Biochemist: The target is a DUF6968 domain-containing protein from Devosiaceae: MLAGARTLTIDTSSGPVPVEIRLYLPEPYDTMFHARYEIDWPEGMVKSHSVGNDAIAALHGAIEKIGTELYLSKPHHDRTLWWLKPWLGYGFPLPKGARDLLIGHDQEFYGLDK

The starting design is an 87-residue minibinder: MTIYEKMLQLAEENGEDGIYAVVKEIKENATPEEVIEIIELLNENFGISEDQLEWAKKDIRYANLLLEKFFGDDEEALKEFVEQLAQ

A model of the two together, with the target as the first chain:
Amino acid sequence: MLAGARTLTIDTSSGPVPVEIRLYLPEPYDTMFHARYEIDWPEGMVKSHSVGNDAIAALHGAIEKIGTELYLSKPHHDRTLWWLKPWLGYGFPLPKGARDLLIGHDQEFYGLDK
Amino acid sequence: MTIYEKMLQLAEENGEDGIYAVVKEIKENATPEEVIEIIELLNENFGISEDQLEWAKKDIRYANLLLEKFFGDDEEALKEFVEQLAQ
């Protein structure tokens, strides 16, 4: 069951292309919880998950992993990936050790000085 | 001592808890040079893109972000990585 979705845009030579991000409700798995996510990149969908001691921890971890995927992506490094406006951030955090990589509003909301 | 030898020693010294000891040491104490060595080992076993490896080699912040990707809370990936170290 879907928990939420967000669509980013990649600017390509052929025009803008959507990238849908889907986060699913956590599910019990063994003694833990798994929160699945999907990122529908033009070159191929990425599927992964986060594991947490409870559903909230799994969701939090998944949101951080999504942020990690976005900031590790080539469209991010090429400055062609955007949400709302170019280089404004994507509305996702990064793990503590990497927060100085955040851009725009992501830096203001999730950055080291907060 | 190489980061590989250190990880193997930790796995041997801690028995069944070796996986967790190795991950903790990497996350808390690995030097920038050791992080790159770990990333290269991951590339051999888990398939990191050429772009990501190049970014990690040029900027320790991206190397650390890759480590967080693989060593966050994914117990299965951690077990496979530690098992490969023991071989």

How does it sit?

Structural biologist: All structures and binding effects here are computed, not measured. The binder leads with helix 5. Its L65 rests against target T68, L72, L94, A98 and L101, while its R61 and K69 form salt bridges with target D100 and E69. From helix 4, W55 lies against target L72, S73, K74 and H77.

Biochemist: Would the R61I candidate outcompete it?

Structural biologist: Yes, the prediction says it would. Isoleucine gives up the salt bridge but still touches target D100 and L101 and adds A98, perhaps fitting more snugly. This becomes the parent for further substitutions.

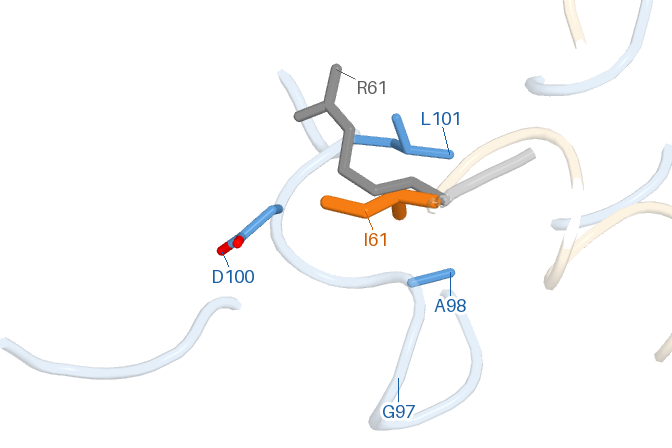
R61I beside target G97, A98, D100 and L101, with the old side chain gray, the new orange and target residues blue. Throughout, dashed lines are the polar contacts of just the one model drawn; some don't hold up in repeat predictions, and the text doesn't count them.

Biochemist: How does W55F/I61M affect recognition?

Structural biologist: Predicted recognition suffers badly. The parent's W55 hydrogen-bonds to target H77 and its I61 touches target A98, D100 and L101, but this candidate has no reliable placement. The pair alone cannot tell us which substitution is responsible.

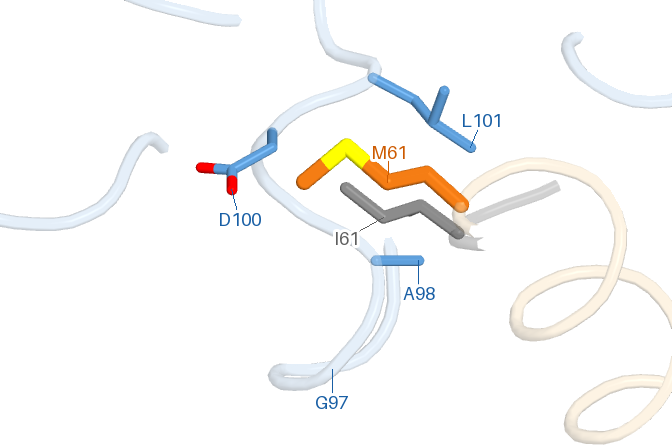
I61M near target A98, D100 and L101.

Biochemist: What's the binding verdict on K69Q?

Structural biologist: Unfavorable: weaker predicted binding. Glutamine keeps contact with target L72 and adds T68, but loses the salt bridge to target E69, suggesting that the charge pair matters.

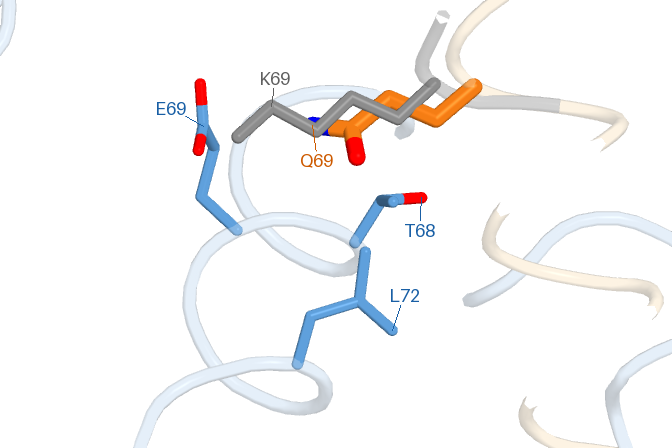
K69Q with target T68, E69 and L72.

Biochemist: How would D51I change the interaction?

Structural biologist: It is expected to weaken it greatly. This helix 4 aspartate pairs with target K74, and with isoleucine no convincing complex emerges. A greasy, branched side chain may suit this polar spot poorly.

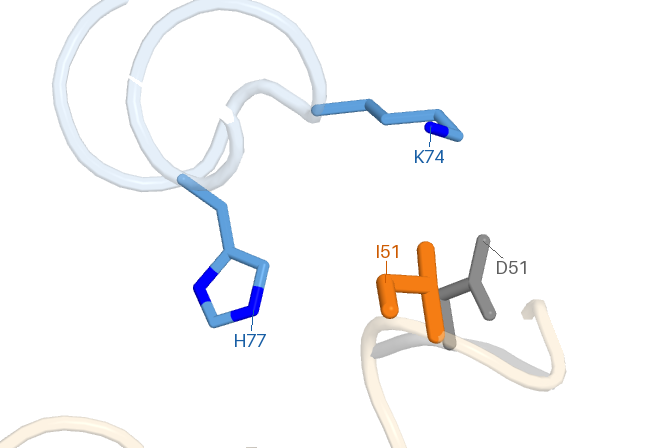
D51I near target K74 and H77.

Biochemist: What's the likely effect of W55F alone?

Structural biologist: A large predicted loss, with the binder's position uncertain. Phenylalanine is smaller and lacks the ring NH that bonds to target H77, so being aromatic is apparently not enough. This could also account for the W55F/I61M result.

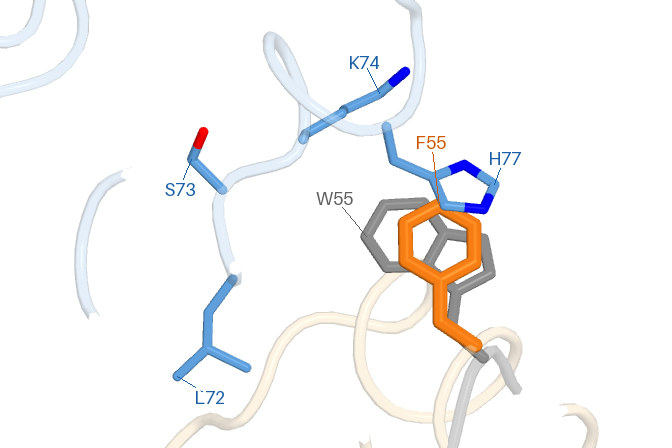
W55F beside target L72, S73, K74 and H77.

Biochemist: Would L65R outcompete the parent?

Structural biologist: No, it is predicted to lose heavily, with no dependable docking. Leucine nestles among target L72, L94, P95, A98 and L101, where burying a long, charged side chain is probably costly.

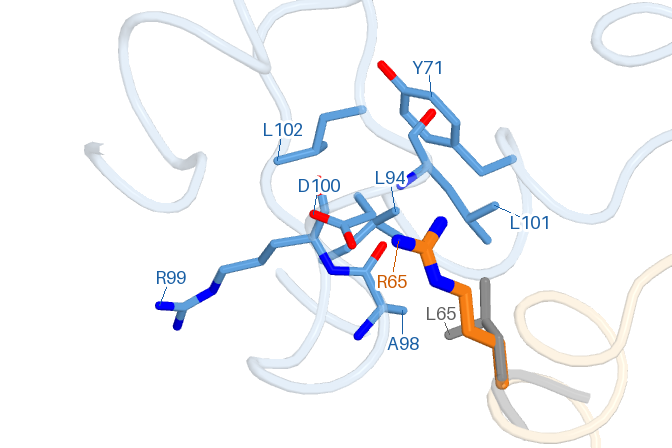
L65R laid onto the parent's pose, near target Y71, L94, A98 and L101.

Biochemist: Could you help me understand what L65F does to recognition?

Structural biologist: Modelled recognition suffers severely, again without a settled placement. Phenylalanine is hydrophobic too, so I infer that the pocket also selects for leucine's size and shape.

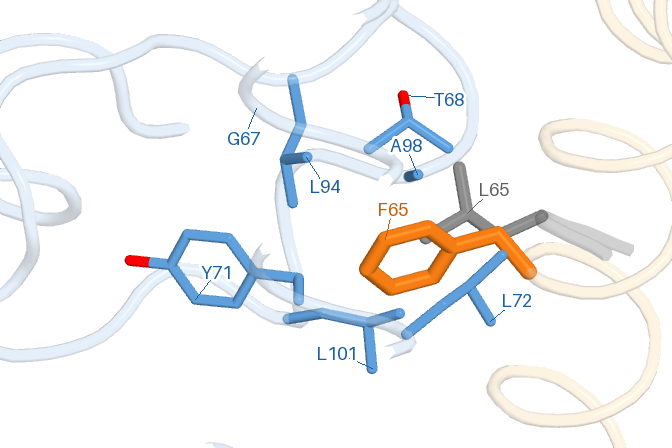
L65F among target T68, Y71, L72, L94 and L101.

Biochemist: What's the verdict on Y62E?

Structural biologist: Favorable: stronger predicted binding, and a new parent. Tyrosine on helix 5 touches target L72 and bonds to its backbone; glutamate instead bonds to target H77 and touches L101. Binder W55 loses its own bond to that histidine, while binder Y20, K27 and E68 gain target K96, D100 and P95, respectively. The benefit may come from this wider rearrangement.

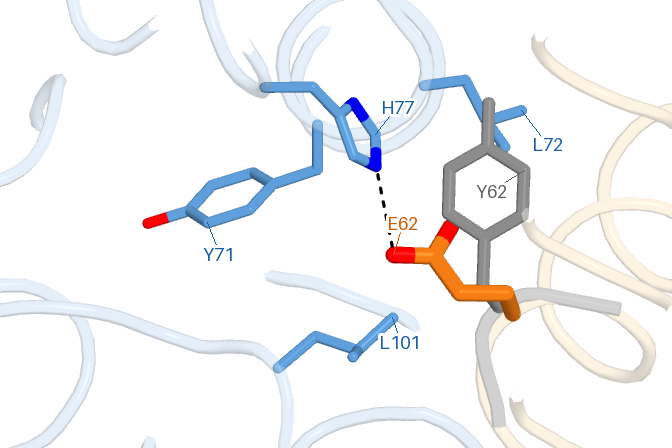
Y62E with target L72, H77 and L101.

Biochemist: How would L53E change the interaction?

Structural biologist: It would weaken it sharply, by prediction, leaving no trustworthy arrangement. Binder L53 has no persistent target contact, so contacts don't explain this. Perhaps it anchors helix 4 within the binder's own fold.

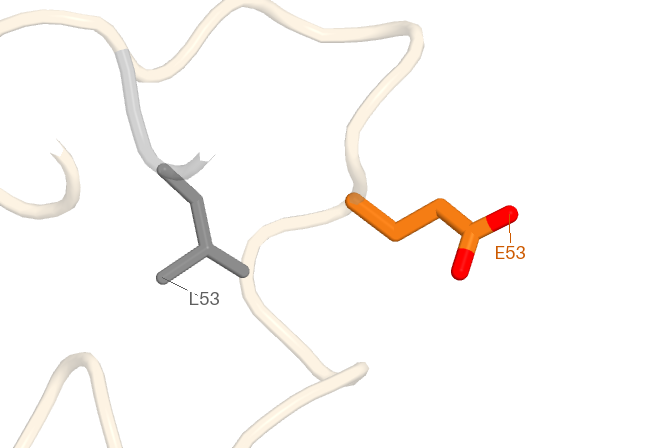
L53E laid onto the parent's pose, with no target residue close enough to draw.

Biochemist: What's the likely effect of E68Y?

Structural biologist: Likely no real change in computed binding. On helix 5, glutamate touches target P95; tyrosine adds target K96 and A98, with a hydrogen bond to the K96 backbone. The extra contacts bring no evident advantage, so the parent stays.

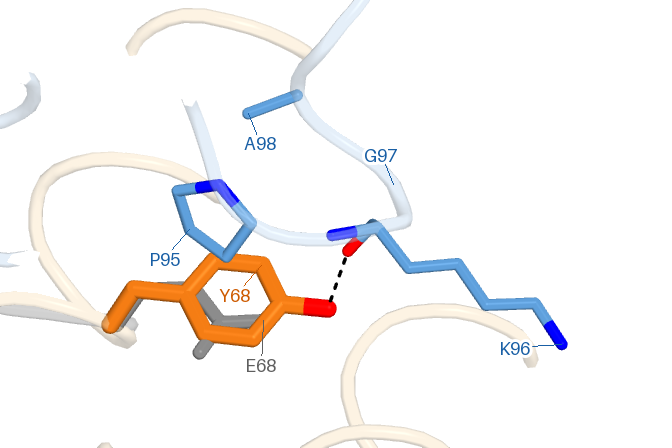
E68Y beside target P95, K96, G97 and A98.

Biochemist: Would K24E outcompete the parent?

Structural biologist: No, it is expected to fall far behind. Neither residue at this helix 2 position steadily touches the target, but binder Y20 and K27 lose target K96 and D100. The charge reversal may disturb how that helix sits.

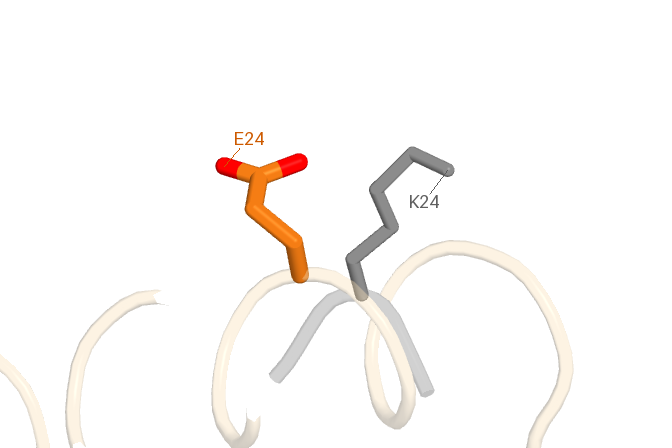
K24E, with the old binder laid onto the new pose and no target residue near enough to draw.

Biochemist: What does I61K/E68Y do to recognition?

Structural biologist: Predicted recognition improves greatly, and both are carried forward. Lysine lies against target D100 and L101 without a salt bridge, giving up A98. Tyrosine extends beyond target P95 to G97 and A98, bonding to the G97 backbone. Since E68Y alone is neutral, lysine seems necessary for the gain, though it may depend on the tyrosine.

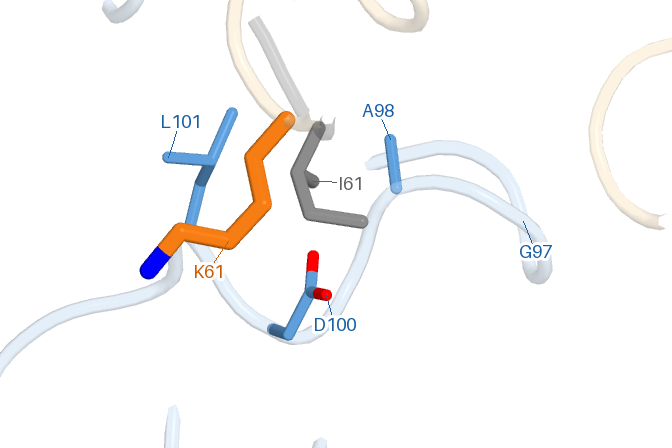
I61K near target G97, A98, D100 and L101.

Biochemist: What's the verdict on E16N/Q52F?

Structural biologist: Unfavorable: much weaker predicted binding. Binder loop residue 16 loses a glancing touch with target N53. On helix 4, phenylalanine contacts target L72 but loses glutamine's hydrogen bond to its backbone. Either substitution could be responsible.

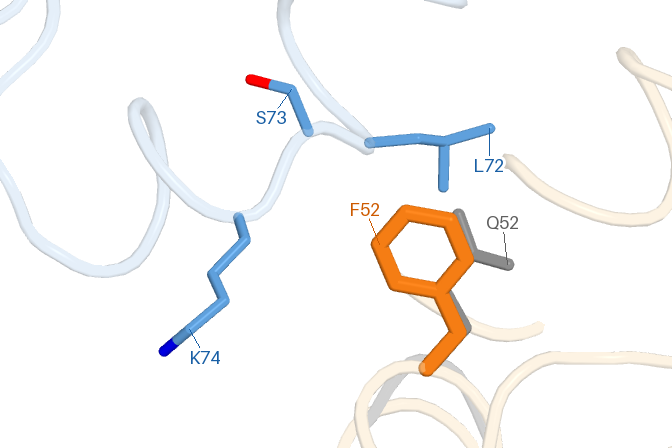
Q52F beside target L72, S73 and K74.

Biochemist: How would L66I/D73E change the interaction?

Structural biologist: It would greatly weaken the modelled interaction. Helix 5 residue 66 touches target L72 either way. The loop aspartate's bond to the target V51 backbone and salt bridge with target K65 give way to a bond with target S50. Glutamate may be too long, or isoleucine may strain the helix; the effects aren't separated.

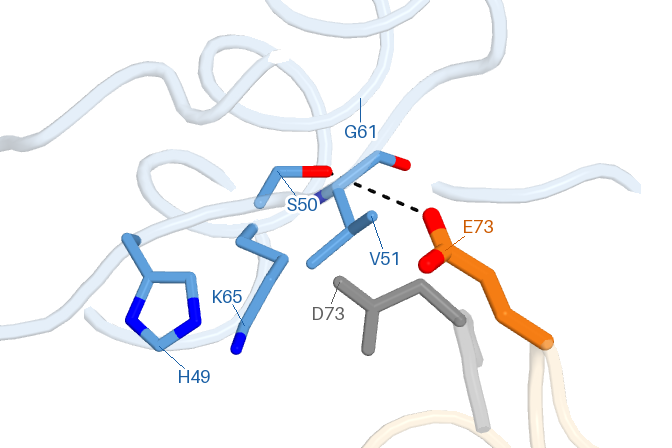
D73E with target S50, V51 and K65.

Biochemist: What's the likely effect of Y20D?

Structural biologist: A predicted gain, making this the parent. On helix 2, aspartate keeps contact with target K96 but drops G97. A negative charge near that lysine may help, although no salt bridge appears. Binder D51 and Q52 also lose their bonds to target K74 and L72, so those seem dispensable here.

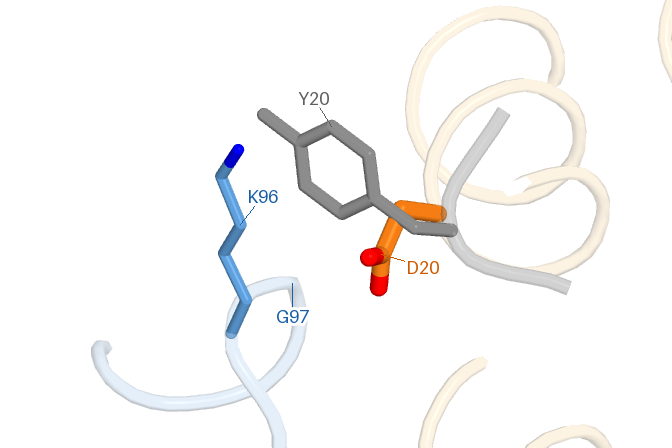
Y20D beside target K96 and G97.

Biochemist: Would K27R outcompete the parent?

Structural biologist: Plausibly not; they look evenly matched in the prediction. Arginine on helix 2 keeps the salt bridge with target D100 but loses the bond to the target G97 backbone, suggesting that charge matters more. Lysine stays.

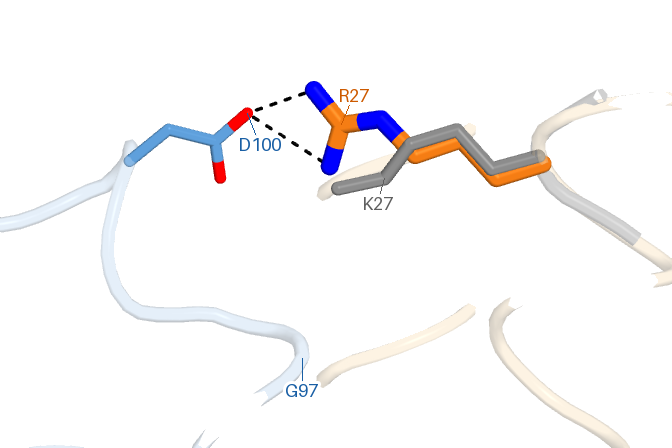
K27R with target G97 and D100.

Biochemist: Which design is best overall?

Structural biologist: The one carrying Y20D/R61K/Y62E/E68Y, predicted to bind far better than the start, with a confidently modelled interface: MTIYEKMLQLAEENGEDGIDAVVKEIKENATPEEVIEIIELLNENFGISEDQLEWAKKDIKEANLLLYKFFGDDEEALKEFVEQLAQ

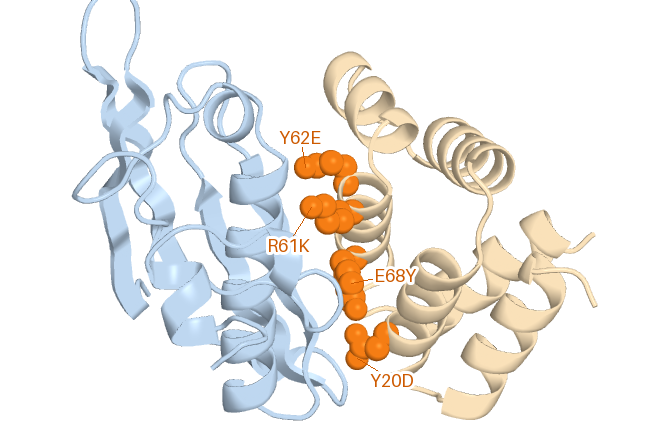
The final complex, with the target pale blue, the binder pale orange and side chains that differ from the start as orange spheres.

Biochemist: What does this target want from a binder?

Structural biologist: The predictions favor leucine at binder position 65, against target L72 and L101, with tryptophan at 55 and glutamate at 62 beside target H77. They favor binder K61 and Y68 together along the target's P95 to L101 stretch. Around these go complementary charges: binder K69 for target E69, lysine or arginine at 27 for target D100, and aspartates at 20 and probably 73 for target K96 and K65.

They argue against arginine or phenylalanine at binder position 65, a smaller ring at 55, losing the charge at 69 and a greasy residue at 51. They also disfavor glutamate at 24 or 53, even though neither position steadily touches the target.